The target is a PEP-CTERM sorting domain-containing protein from unclassified Synechococcales, or possibly one domain of it: MISSGEFTETFVTSARVGGRSTYELGVLNPQNHLLPDRQAQFAWVSGQVVNFSLEYDGSVVKYSVGNQLLSTTTFSGRATDLFIRTRAANQSSIRLGNLMLTDATGALSIANTGSAGSDDSDIDYVRLQGLTGPFTITGSSVMSWTGTAPTQSALIYQFKVGTSTAVPEPASLAAIALIGAAGLNLRRRSL

The starting design is a 65-residue minibinder: MKLLEEFYAKTPSNEVFISLYKEDDEKILFVYIRDKDTGVIRIITIITRNEDRIREALKEVLKKL

Computed backbone of the complex, before any changes:
């Protein structure tokens, strides 16, 4: 089990279906998700592929979904962790594909993710650790539903950017795992 | 939490350790990547109930090796 170290959000981006009376796209203050720092409407079409990007350099957030751009300097500070959260309620799904993280060390392809609801809602997470400076994450999203479009946060994807205050014994645990993997490699050869 | 699978891979540029765990109805895929030239460590953790997503993630990671 990956025990969450305490995570402090610097900012959250949201893209959701059914926010016409509030917002469909947002850059959210961690202290109050009900009053976005930046917001926009987006005309989601079920099954449509929509490209997105999130850029953060420690001082400026730029969040693009399709032709909409939300940009703010309200949030600052370093980021070490990024969570990608998806949620889909009944009869809906969200898929994120072609996910790529780019920073000073290069590009990292991230596994595709998403959520699909049936009887219950479905929530999925991808956590990225090791952020050390400015980064960009890009990808494509597909929001799908049948019948009445979901509302509120029932069909949504979010990027939660921030820092972990708990340091798992991670270098020593990871080093032990790598030493063990080297041993497993030898065992695998002999098996 | 129950370990299901693990493996190690080494390429000219990276060392990669992957482990897969099960807890209740969720799968947790842990991917540790160390760039051998820079020492930079990246950790990707995937938590999902969907076995197909785990399979897809493993394929993408292995494609990069």
């Amino acid at each position: 089990m990956i025990s969450s170290g305490e995570f402090t959000e610097t900012f959250v981006t949201s893209a959701r279906v059914g926010g016409r009376s509030t917002y469909e796209l947002g850059v959210l203050n961690p202290q109050n998700h009900l009053l976005p720092d930046r917001q926009a409407q987006f005309a989601w079409v079920s099954g449509q592929v929509v490209n997105f990007s999130l850029e953060y350099d420690g001082s400026v957030v730029k969040y693009s979904v399709g032709n909409q751009l939300l940009s703010t300097t309200t949030f600052s500070g370093r980021a070490t962790d990024l969570f990608i959260r998806t949620r889909a309620a009944n009869q809906s799904s969200i898929r994120l594909g072609n996910l790529m993280l780019t920073d000073a060390t290069g590009a990292l392809s991230i596994a595709n993710t998403g959520s699909a609801g049936s009887d219950d809602s479905d929530i999925d997470y991808v956590r990225l650790q090791g952020l050390t400076g400015p980064f960009t994450i890009t990808g494509s999203s597909v929001m799908s539903w049948t019948g009445t479009a979901p509302t509120q946060s029932a069909l949504i994807y979010q990027f939660k950017v921030g820092t972990s205050t708990a340091v798992p014994e991670p270098a020593s645990l990871a080093a032990i795992a790598l030493i063990g993997a080297a041993g497993l490699n030898l065992r695998r050869r002999s098996l | 939490m129950k370990l299901l699978e693990e493996f190690y891979a080494k390429t000219p540029s990276n060392e990669v350790f992957i482990s897969l765990y099960k807890e209740d109805d969720e799968k947790i895929l842990f991917v540790y990547i160390r760039d051998k030239d820079t020492g930079v460590i990246r950790i990707i953790t995937i938590i999902t109930r969907n076995e197909d997503r785990i399979r897809e993630a493993l394929k993408e990671v292995l494609k990069k090796l």

At the site, the binder's fourth strand pairs backbone to backbone with the target strand carrying Tyr125, Arg127 and Gln129. The binder's helix lies alongside, near the target's stretch from Ser109 to Gly114. All structures here are computed, and so is every verdict on whether a mutation helps, harms or leaves binding alone. Each mutant is made from the best design so far, the incumbent, and compared with it.

What happens with methionine in place of Phe17, on the binder's second strand? Predicted binding is about the same. Neither the aromatic ring nor the flexible chain replacing it keeps a steady contact with the target, and the starting design remains the incumbent.

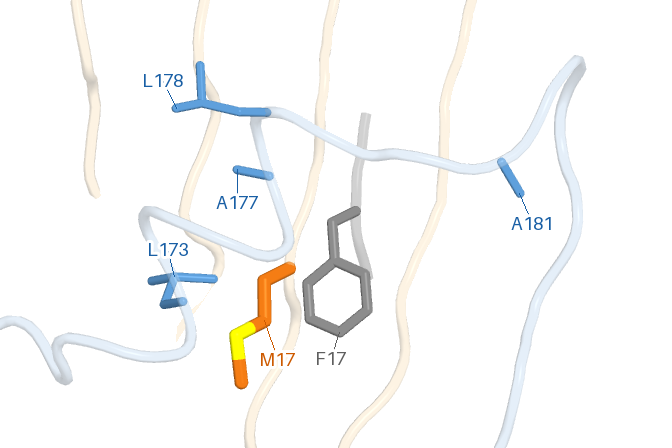
Methionine (orange) in place of Phe17 (gray), with target residues Leu173, Ala177, Leu178 and Ala181 in blue. The close-ups each come from a single predicted structure, whose polar contacts are dashed; the discussion ignores those that don't recur across predictions.

How about alanine in place of Arg53, in the helix? The modelled interface holds level, and the mutation is not kept. Arginine rests against the target's Thr113 and hydrogen-bonds to the backbone of Gly114, whereas alanine only grazes Ala111 and Asn112. The binder shifts, however, bringing its Ile43 against the target's Pro168 and its Arg49 into a salt bridge with Asp122. These gains may offset the loss.

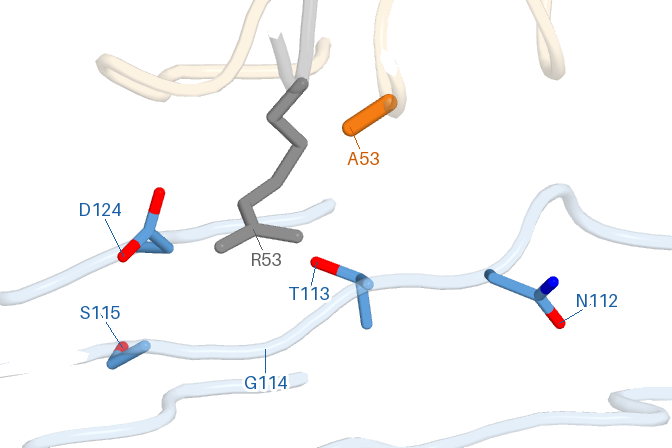
Alanine in place of Arg53, with target residues Thr113, Gly114 and Asp124.

What does lysine in place of Tyr32 do on the third strand? Predicted binding hardly moves, so the incumbent stays. Tyrosine has no lasting partner on the target, while lysine forms a salt bridge with Glu169. An exposed charge pair often earns little, because water already satisfies both partners, and that may apply here.

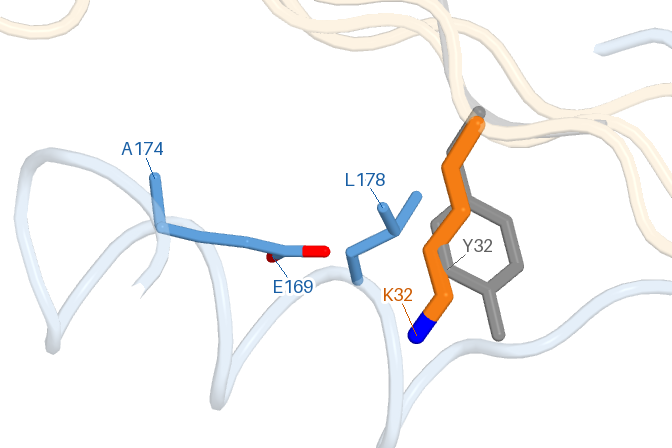
Lysine in place of Tyr32, with target residues Glu169, Ala174 and Leu178.

What follows from glutamine in place of Ile43, on the fourth strand? The modelled interface deteriorates, and isoleucine stays. Both residues pair with the backbone of the target's Gln129 and pack against it. Glutamine even adds a hydrogen bond to it, as the binder's Arg49 does to the backbone of Ser121. The contacts therefore do not explain the loss, though isoleucine's branched side chain favors strand geometry and may steady the pairing.

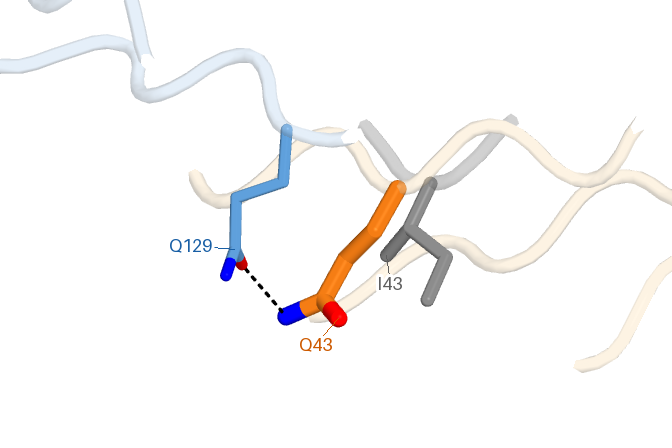
Glutamine in place of Ile43, with the target's Gln129.

How does the helix take isoleucine in place of Ala57? Predicted binding is weaker, and the mutant is dropped. Alanine just brushes the target's Ala111, and isoleucine does no more than brush Ala111 and Asn112. The added bulk finds no real packing, and it may replace a residue better suited to the helix.

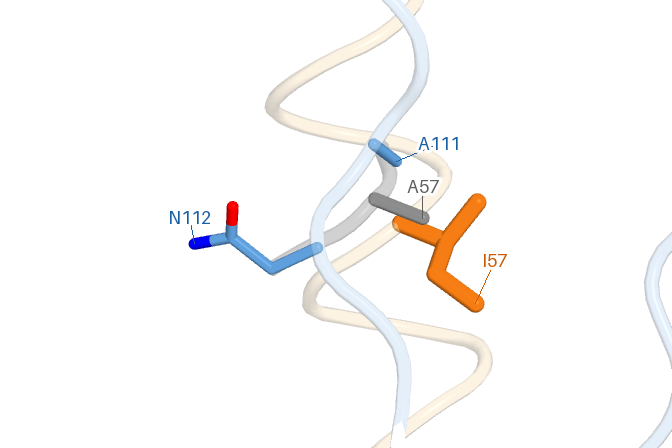
Isoleucine in place of Ala57, with target residues Ala111 and Asn112.

And arginine in place of Tyr32? The modelled interface is no better and no worse. Like tyrosine, arginine makes no stable target contact, although the binder's Lys64 gains a hydrogen bond to the target's Ser109. With lysine also neutral, this position seems to matter little, and tyrosine remains.

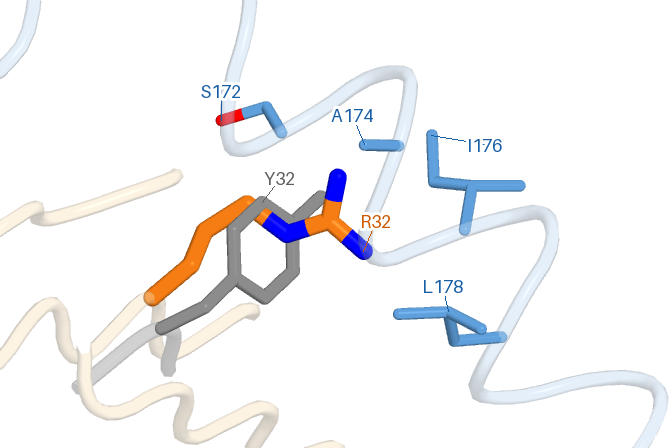
Arginine in place of Tyr32, with target residues Ser172, Ala174, Ile176 and Leu178.

What comes of phenylalanine in place of Tyr8, on the first strand? Predicted binding is essentially unchanged, as is the incumbent. Removing the hydroxyl ends a glancing contact with the target's Asn185, while a shift in pose lets the binder's Arg49 hydrogen-bond to the backbone of Ser121. In this design the hydroxyl appears dispensable.

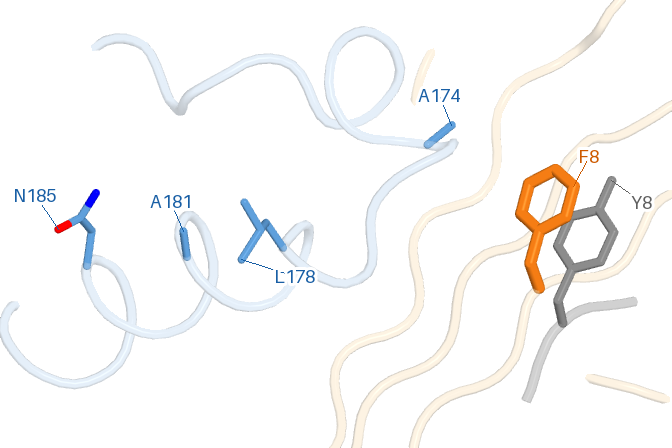
Phenylalanine in place of Tyr8, with target residues Leu178, Ala181 and Asn185.

What about alanine in place of Arg42, on the fourth strand? Predicted binding is far weaker, and the mutant is discarded. Arginine forms a salt bridge with the target's Asp103, hydrogen-bonds to Thr105 and lies against Leu108. With alanine, the binder cannot be placed on the target with confidence. A long side chain with a charged tip can serve all these neighbors at once, which probably makes it an anchor.

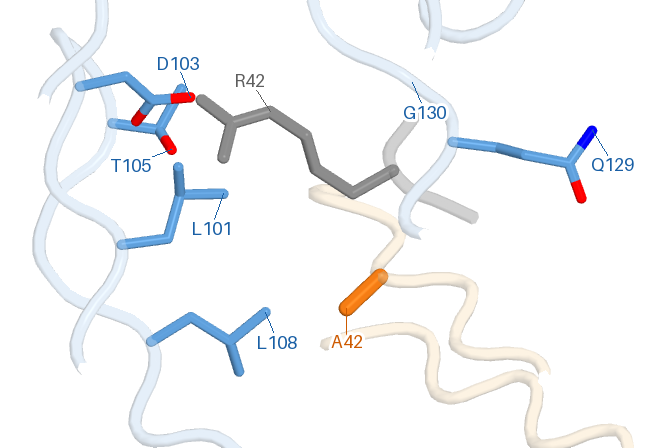
Alanine in place of Arg42, with target residues Asp103, Thr105 and Leu108.

How does glutamine in place of Glu60 fare in the helix? The modelled interface improves, and this mutant becomes the incumbent. Glutamate hydrogen-bonds to the target's Ser109. In a shifted pose, glutamine instead packs against Ala111 and hydrogen-bonds to the backbone of Asn112. A neutral amide can both donate and accept hydrogen bonds and is easier to bury than a carboxylate, which plausibly suits this uncharged patch.

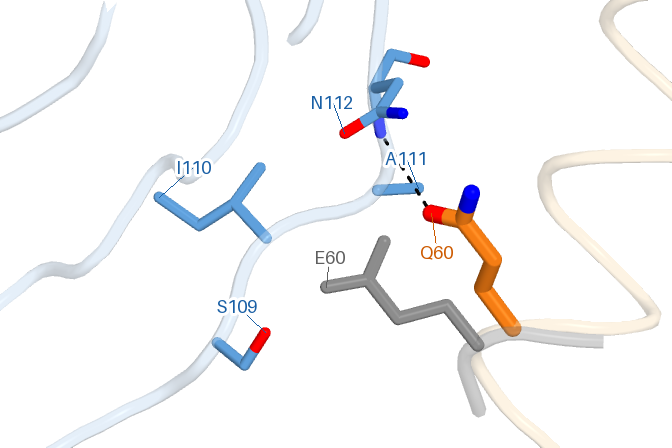
Glutamine in place of Glu60, with target residues Ser109, Ala111 and Asn112.

What is the effect of tyrosine in place of Phe17? Predicted binding is stronger, and the mutation joins Gln60 in the incumbent. Phenylalanine by now packs against the target's Ile176, while tyrosine merely skims Leu173, so local contacts do not account for the gain. The pose changes and the binder's Gln60 picks up a hydrogen bond to Ser109, suggesting an indirect benefit.

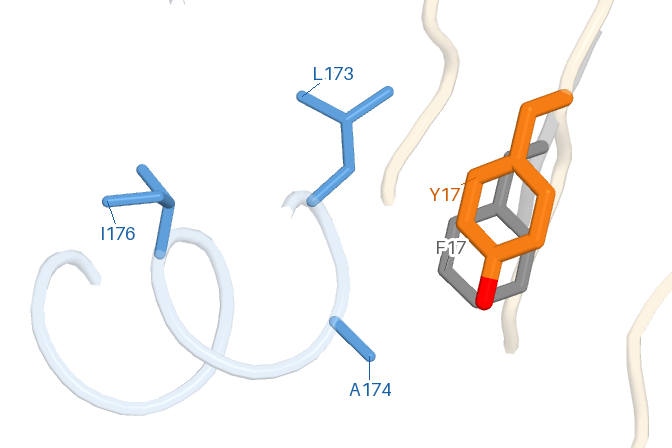
Tyrosine in place of Phe17, with target residues Leu173, Ala174 and Ile176.

Where does phenylalanine in place of Tyr21, on the second strand, leave the design? The modelled interface is about as good as before, and the incumbent stands. Neither ring touches the target consistently, and the binder's Arg42 loses its packing against Leu108 at no evident cost. The hydroxyl seems unnecessary here.

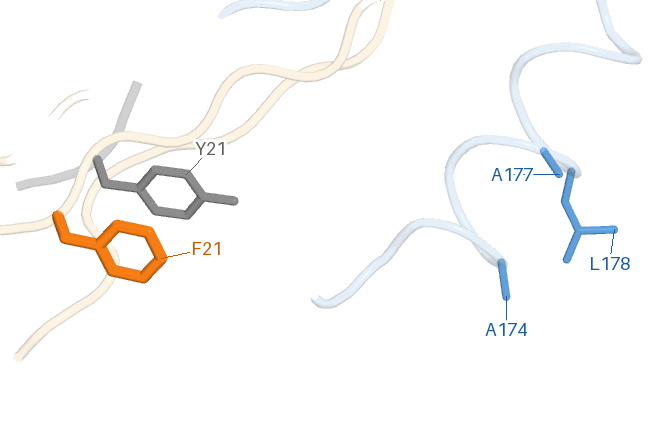
Phenylalanine in place of Tyr21, with target residues Ala174, Ala177 and Leu178.

What does methionine in place of Ala57 bring? The modelled interface deteriorates, so alanine is retained. Where alanine grazes the target's Ala111, methionine reaches Thr113, and the binder moves. Its Tyr8 and Tyr32 gain packing on Ile179 and Ile176, and its Arg53 trades Thr113 for a salt bridge with Asp122, but Gln60 loses its bond to Ser109. Since methionine suits helices well, size is the likelier fault it shares with isoleucine.

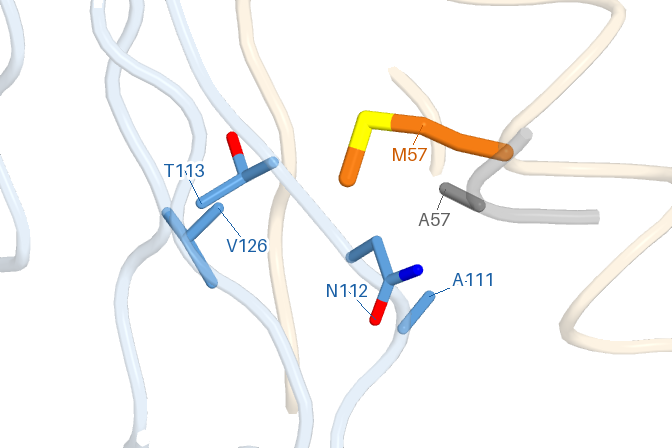
Methionine in place of Ala57, the old binder laid onto the new pose, with target residues Ala111, Asn112 and Thr113.

And leucine in place of Tyr21? Predicted binding is much weaker, and the mutation is rejected. No dependable pose emerges, even though tyrosine has no steady target contact to lose. Because phenylalanine is tolerated, the aromatic ring may support the binder's own fold, but the interface contacts cannot confirm this.

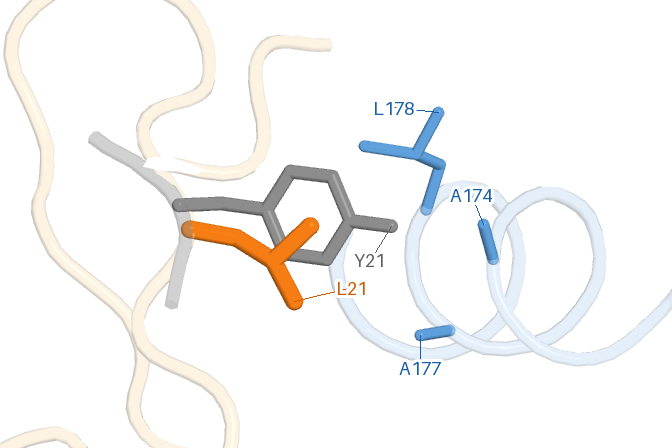
Leucine in place of Tyr21, the mutant laid onto the earlier design's pose, with target residues Ala174, Ala177 and Leu178.

How does the design respond to glutamine in place of Tyr17? The modelled interface deteriorates, and tyrosine stays. Instead of skimming the target's Leu173, glutamine hydrogen-bonds to Ser172 and packs against it and Ile176. As the pose shifts, the binder's Tyr8 gains contacts with Ile176, Arg187 and Arg189. Yet its Val40 leaves Thr105, Arg53 leaves Thr113, and Gln60 parts from Ser109. The new contacts apparently fail to repay these losses.

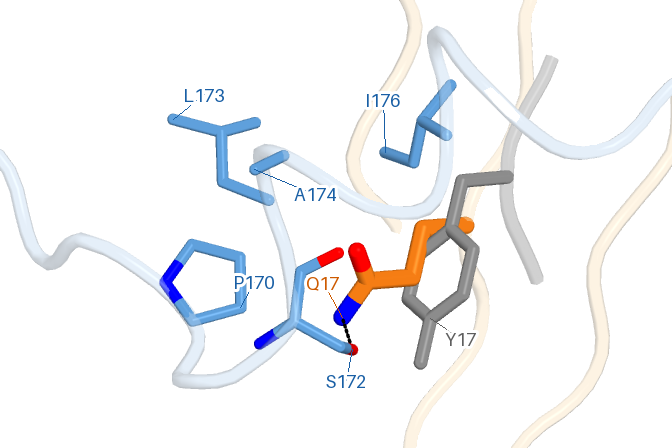
Glutamine in place of Tyr17, with target residues Ser172, Leu173 and Ile176.

What of leucine in place of Tyr17? Predicted binding is weaker, leaving the incumbent in place. Leucine packs against the target's Leu173 more fully than tyrosine does, but the pose moves. The binder's Arg53 leaves Thr113 for Asp122 and Asp124, and its Gln60 exchanges Ser109 for the backbone of Asn112. Position 17 may act more through how the binder sits than through what it touches.

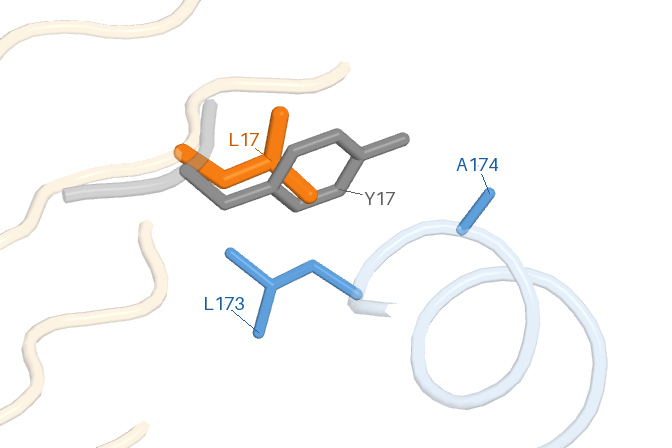
Leucine in place of Tyr17, with target residues Leu173 and Ala174.

What happens with phenylalanine in place of Ile46, on the fourth strand? The modelled interface improves greatly, and the mutant takes over as incumbent. Isoleucine packs against the target's Val126, while the larger ring also reaches Ile110 and Ala111, probably filling a hydrophobic space left open before. The binder resettles, with Tyr8 against the target's Ile179, Arg42 against Gly130 and Arg53 salt-bridged to Asp122. Its Val40, Arg53 and Gln60 give up Thr105, Thr113 and Ser109 respectively, so those contacts are evidently not essential.

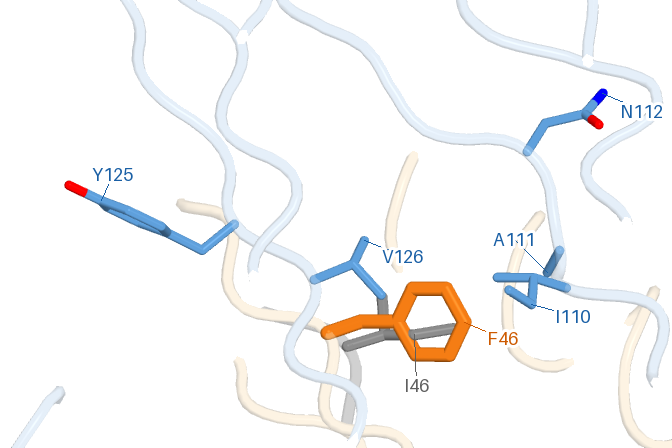
Phenylalanine in place of Ile46, with target residues Ile110, Ala111 and Val126.

The best design overall carries Tyr17, Phe46 and Gln60, and its predicted binding is far stronger than that of the start: MKLLEEFYAKTPSNEVYISLYKEDDEKILFVYIRDKDTGVIRIITFITRNEDRIREALKQVLKKL

Its interface is modelled with confidence. Alongside the fourth-strand pairing, the binder's first strand pairs with the target's Arg189 and Leu191, and its Glu5 and Glu6 form salt bridges with Arg188 and Arg189. The binder's Arg55 lies near the like-charged Arg188, a possible liability that is untested.

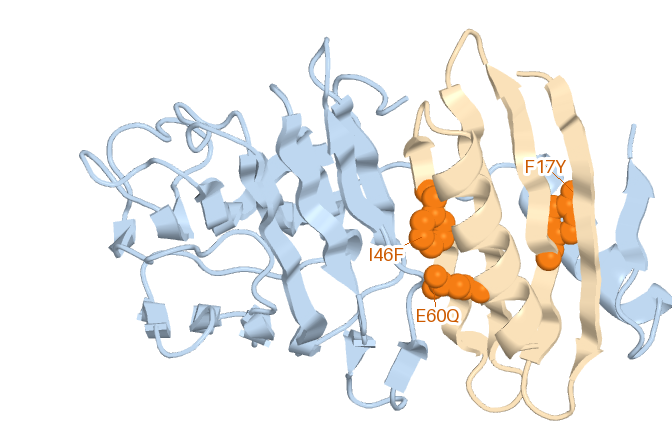
The whole final complex, with the target pale blue, the binder pale orange and the side chains that differ from the start as orange spheres.

What, then, does this target want? The predictions favor a binder strand paired along the target's Tyr125 to Gln129. That strand does best with arginine at 42 facing Asp103 and Thr105, isoleucine rather than glutamine at 43, and phenylalanine at 46 against Ile110, Ala111 and Val126. In the binder's helix, they favor a small residue at 57 and a neutral amide at 60 beside the target's Ala111 and Asn112. On its second strand, they prefer tyrosine at 17 and an aromatic ring at 21, though neither makes a firm target contact. They argue against shortening Arg42 to alanine, enlarging Ala57, putting leucine at 21, and assuming that an extra hydrogen bond or salt bridge is worth having without checking what moves elsewhere.